The binder covered a largely helical surface of a DinB family protein from Flavobacterium, where a helix near the target's N-terminus lay alongside a helix near its C-terminus and the loop leading into it.

Target sequence: MSHFKSDEALLLTTKLYIEAWLLSNRRLHNLIIKLSEEEIYKEISPERNRGIYLLGHLISTTDTMIELLGFDKKRYPELDPIFVSAPDKSGKIFPDFEVLKQNWEKINTVMLEHIENMSPEQWLEKHASVSEDDFKKDPTRNKLNVLISRTNHQNYHLGQLVLLL

Starting binder, a 71-residue minibinder: MSLEEEVEKAMDELREKAEEAKKAGDPEVAQGMLDVIDQFEFIIKHLKGSEYYEIVLRIALSNLREILNAN

The binder's second helix laid Q39, F42, I43, H46 and L47 against the target's N-terminal stretch, from F4 to Y17. Its third helix ran from Y52, beside target L10, to I67, beside target N152. All structures and binding effects described here were computed, not measured, and remain predictions however plausible. Each variant was made from, and compared with, the best design so far, called the reference.

E28→T/E66→D was predicted to make the binder far less potent than the reference. The two glutamates had only grazed target V162 and S149, respectively, yet the variant had no reliable bound arrangement. Such faint contacts did not explain the loss, although both replacements generally suit a helix less well than glutamate.

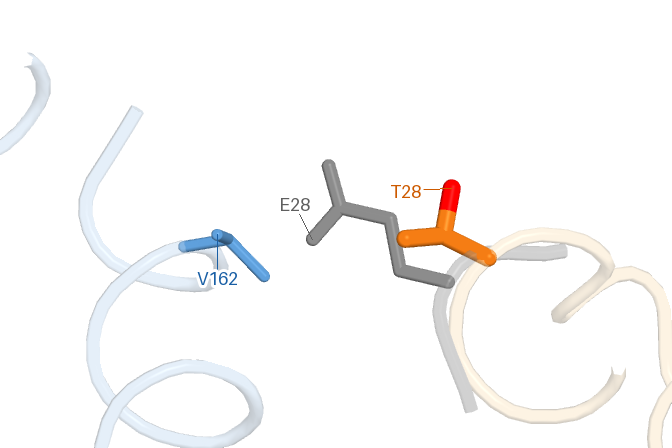
E28→T near target V162, overlaid on the reference pose, with the old side chain gray, the new one orange and target residues blue. In every panel, a dashed line is a polar contact in that particular model; the discussion ignores those that don't recur across predictions.

Q39→H/L47→V was strongly unfavorable for predicted binding. Q39 had rested on target L16 and Y17, and L47 on target A9. No dependable complex emerged. A rigid imidazole may have fitted poorly, or valine may have fallen short, but the pair could not be separated.

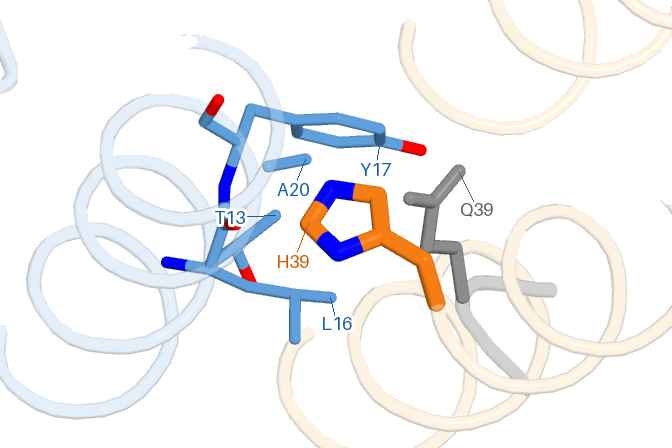
Q39→H overlaid on the reference pose, with target T13, L16, Y17 and A20.

Once E66→M was made, the modelled interaction was severely undermined. Glutamate had merely brushed target S149, and methionine left the binder's placement uncertain. The third helix may have needed a polar group beside that hydroxyl, though the slight contact offered little evidence.

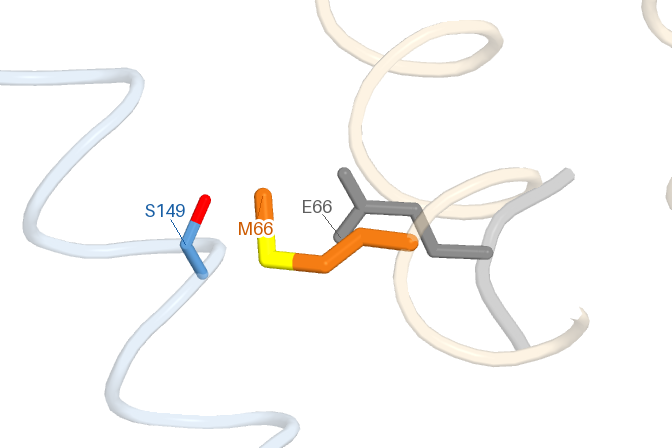
E66→M beside target S149.

The binder with L47→G/I59→N was expected to bind far less avidly than the reference. L47 had covered target A9, while I59 had lain against target T140 and N145. Deleting one side chain and making the other polar plausibly weakened packing on both helices, and no convincing pose remained.

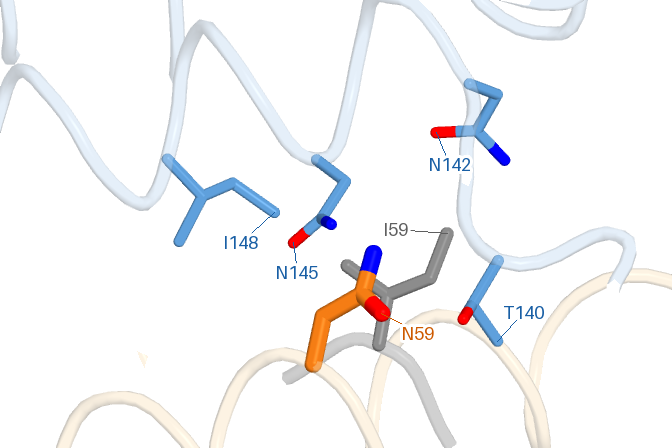
I59→N with target T140, N142, N145 and I148.

V56→Q greatly destabilized the computed complex. Valine had made only glancing contact with target T13 and L144, and the variant found no settled position. A longer, polar side chain may have been hard to house in this mostly nonpolar space.

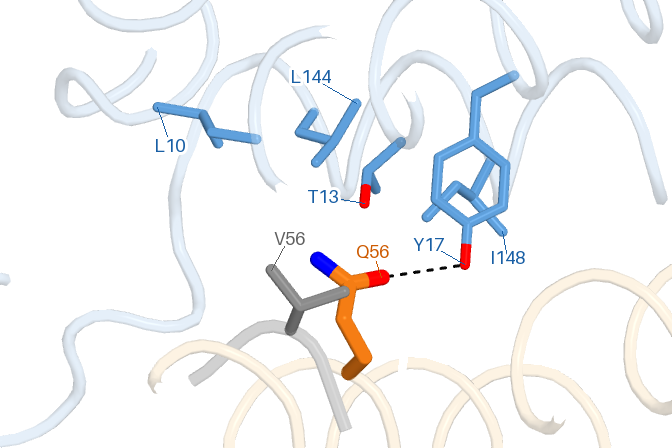
V56→Q among target L10, T13, Y17, L144 and I148.

For L47→R/Y52→R, the predicted verdict was strongly unfavorable. Besides the contact of L47 with target A9, the reference had Y52 spread over target S6, L10 and L124. The binder could no longer be placed reliably, perhaps because two charges now faced a largely hydrophobic patch.

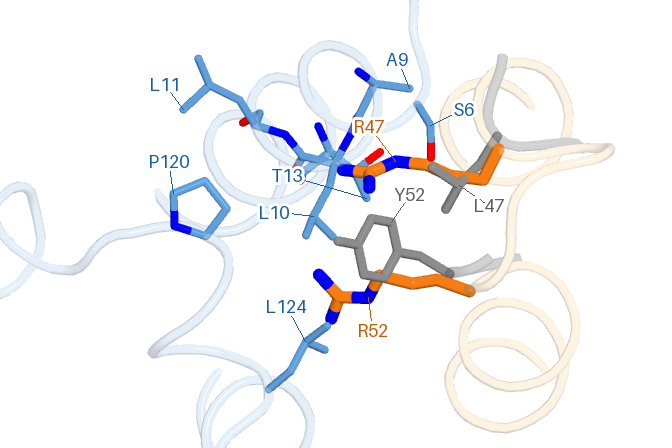
Y52→R/L47→R overlaid on the reference pose, near target S6, A9, L10 and L124.

H46→V/Y52→L left the binder far less potent in the prediction. H46 had leaned on target F4, and Y52 on the patch around target L10. Both replacements were hydrophobic, yet no trustworthy pose resulted, suggesting that shape or reach mattered at one or both sites.

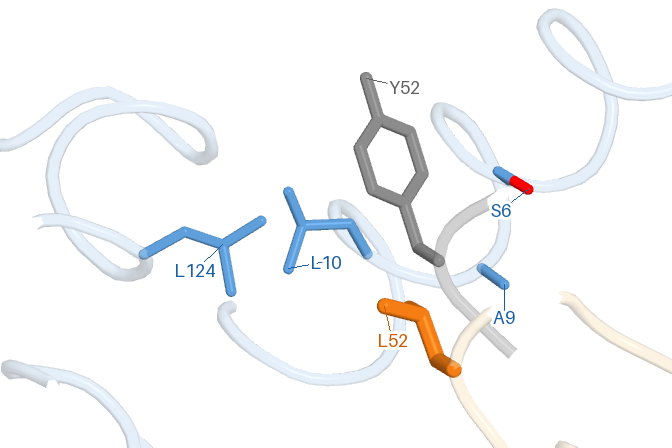
Y52→L with target S6, A9, L10 and L124.

E51→K/I55→V was computed to be highly unfavorable for binding. Binder E51, in a loop, had skimmed target S6, and I55 had sat against target P139 and T140. The variant lacked a well-defined complex, and either the charge reversal or the shorter side chain could have been responsible.

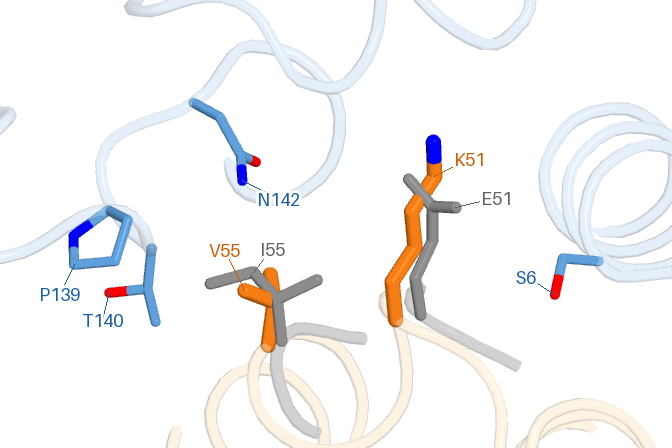
I55→V/E51→K with target S6, P139, T140 and N142.

With L47→E, the predicted interaction was badly undermined. Leucine's contact with target A9 gave way to no credible pose at all. This edit isolated the position: a carboxylate probably could not replace a hydrocarbon against alanine's methyl group. A need for leucine-like packing would also fit the valine, glycine and arginine variants.

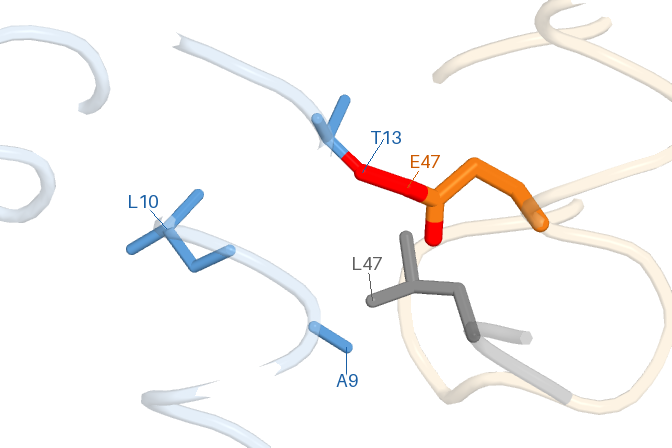
L47→E near target A9, L10 and T13.

The G32→A binder was expected to bind far more avidly than the reference. Glycine had made no lasting contact, whereas alanine packed against target N155. Binder D26 gained a salt bridge to target R48, and E28 settled onto target G159 and V162. In exchange, binder F42, N63 and I67 lost contacts with target T13, I148 and N152, respectively. The methyl group probably filled a small gap and steadied the second helix. This variant became the reference.

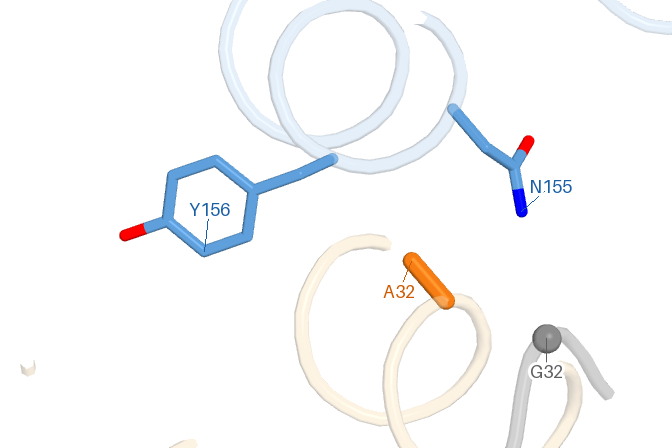
G32→A beside target N155 and Y156.

I55→Y/N71→F sharply destabilized the modelled complex. I55 had fitted against target P139 and T140, while the terminal N71 had scarcely reached target Y156. With two aromatic rings added, the binding arrangement became uncertain. Crowding at the target loop was one possible cause.

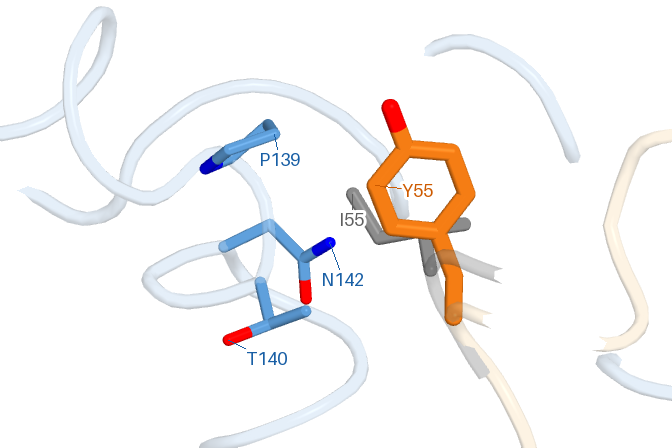
I55→Y with target P139, T140 and N142.

The computed verdict on A32→L/N63→L was also very unfavorable. A32 had nestled against target N155, and N63 had hydrogen-bonded to target N145 while touching S149. No secure pose was found. Leucine may have been too large at the first site, and it could not supply the side-chain hydrogen bond at the second.

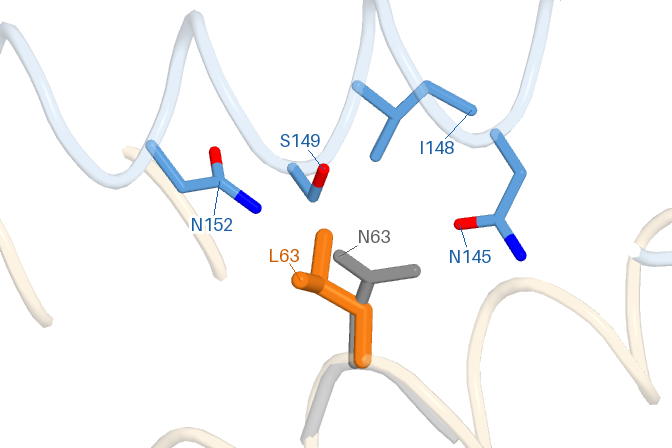
N63→L overlaid on the reference pose, with target N145, I148, S149 and N152.

Q39→N/K48→L was predicted to make the binder more potent. Asparagine kept glutamine's packing on target L16 and Y17 with a side chain one carbon shorter. Binder K48 had grazed target S2 and H3, and leucine grazed M1 and S2 instead. These similar contacts did not explain the gain, and both edits were carried into the new reference.

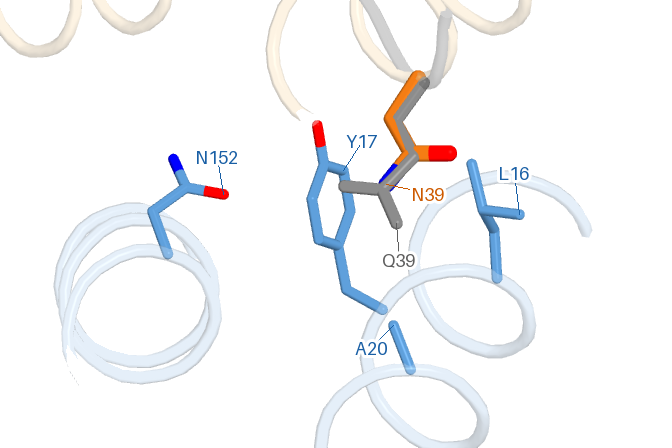
Q39→N with target L16, Y17, A20 and N152.

G25→R/E28→N was strongly unfavorable for modelled binding. Asparagine retained the packing of E28 on target G159 and V162, but arginine lost glycine's light touch on target L163. The salt bridge from binder D26 to target R48 disappeared, as did a contact between binder F40 and target Y17. Replacing a loop glycine may have displaced D26, or the more positive charge may have suited target R48 poorly.

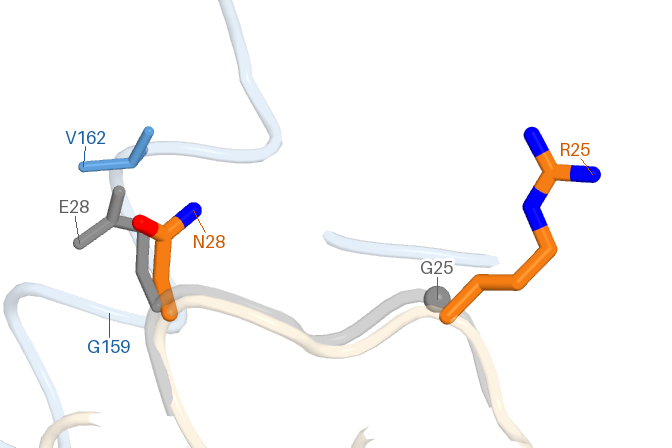
E28→N/G25→R with target G159 and V162.

Once E28→L was made, the computed interaction was drastically weakened. Glutamate had lain against target G159 and V162, but leucine yielded no reliable complex. Despite the neighboring valine, this site at the edge of the interface seemed to suit a polar side chain better.

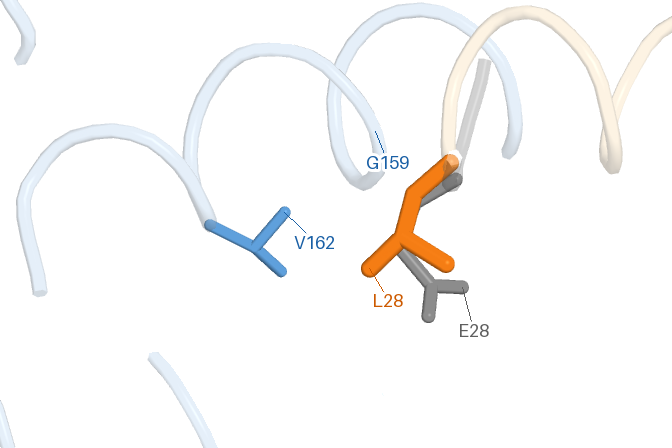
E28→L beside target G159 and V162.

The binder with H46→L/A70→M was expected to bind more avidly than the reference. Histidine had touched target F4 and L12, whereas leucine packed on A9 and L12. A70 had had no steady partner, but methionine reached target H153 and Y156, and its backbone hydrogen-bonded to Y156. Binder R58 and I67 gained packing on target T140 and Y156, respectively, and E66 gained a hydrogen bond to target S149, while binder F40 lost its contact with target Y17. Better hydrophobic coverage at either end of the interface may have helped, and the pair entered the reference together.

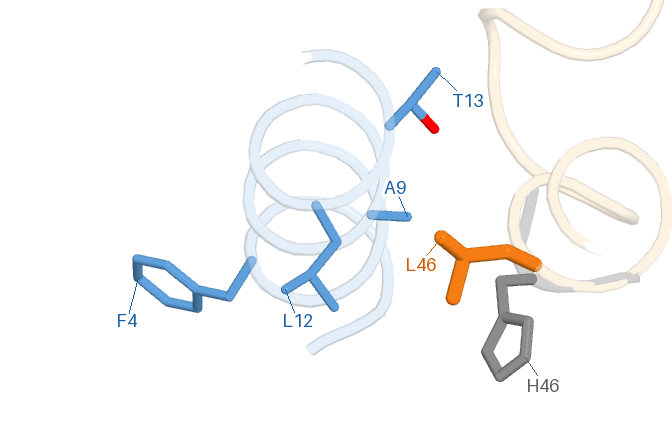
H46→L with target F4, A9, L12 and T13.

E28→S/D35→N left the predicted stability of the complex about unchanged. Serine kept the contact with target G159 but no longer reached V162. Binder D35 had hydrogen-bonded to target N155, which asparagine only brushed. These contacts were apparently dispensable in this combination, and the reference was retained.

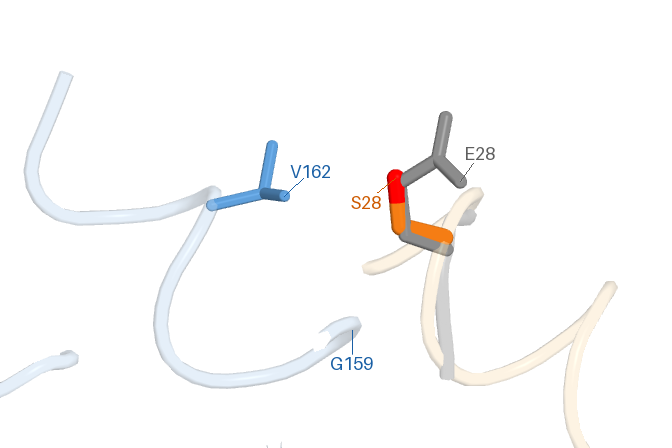
E28→S beside target G159 and V162.

The best design overall carried G32→A, Q39→N, H46→L, K48→L and A70→M. It had a confidently modelled interface and was predicted to bind far better than the starting binder.

Final sequence: MSLEEEVEKAMDELREKAEEAKKAGDPEVAQAMLDVIDNFEFIIKLLLGSEYYEIVLRIALSNLREILNMN

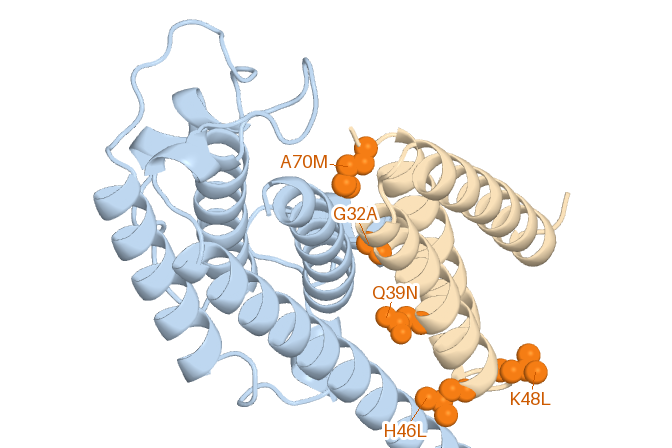
The final complex, with the target pale blue, the binder pale orange and the side chains that differ from the start as orange spheres.

Against this target, the predictions favored close hydrophobic packing around a few polar contacts. On the binder's second helix, they favored alanine at 32 against target N155, the only edit that helped alone, and leucine at 47 against target A9. N39 and I43 covered the area around target Y17, and L46 met target A9 and L12. On the third helix, they favored keeping aromatic Y52, aliphatic I55, V56 and I59, and polar N63 and E66 facing target N145 and S149. Beyond that helix, M70 added packing on target H153 and Y156. Support for N39, L46, L48 and M70, and for keeping Y52, I55, I59 and N63, came only from paired edits.

The clearest things to avoid, by prediction, were glutamate at binder position 47, glutamine at 56, leucine at 28 and methionine at 66. Light contact with the target was no sign that a position could be changed freely.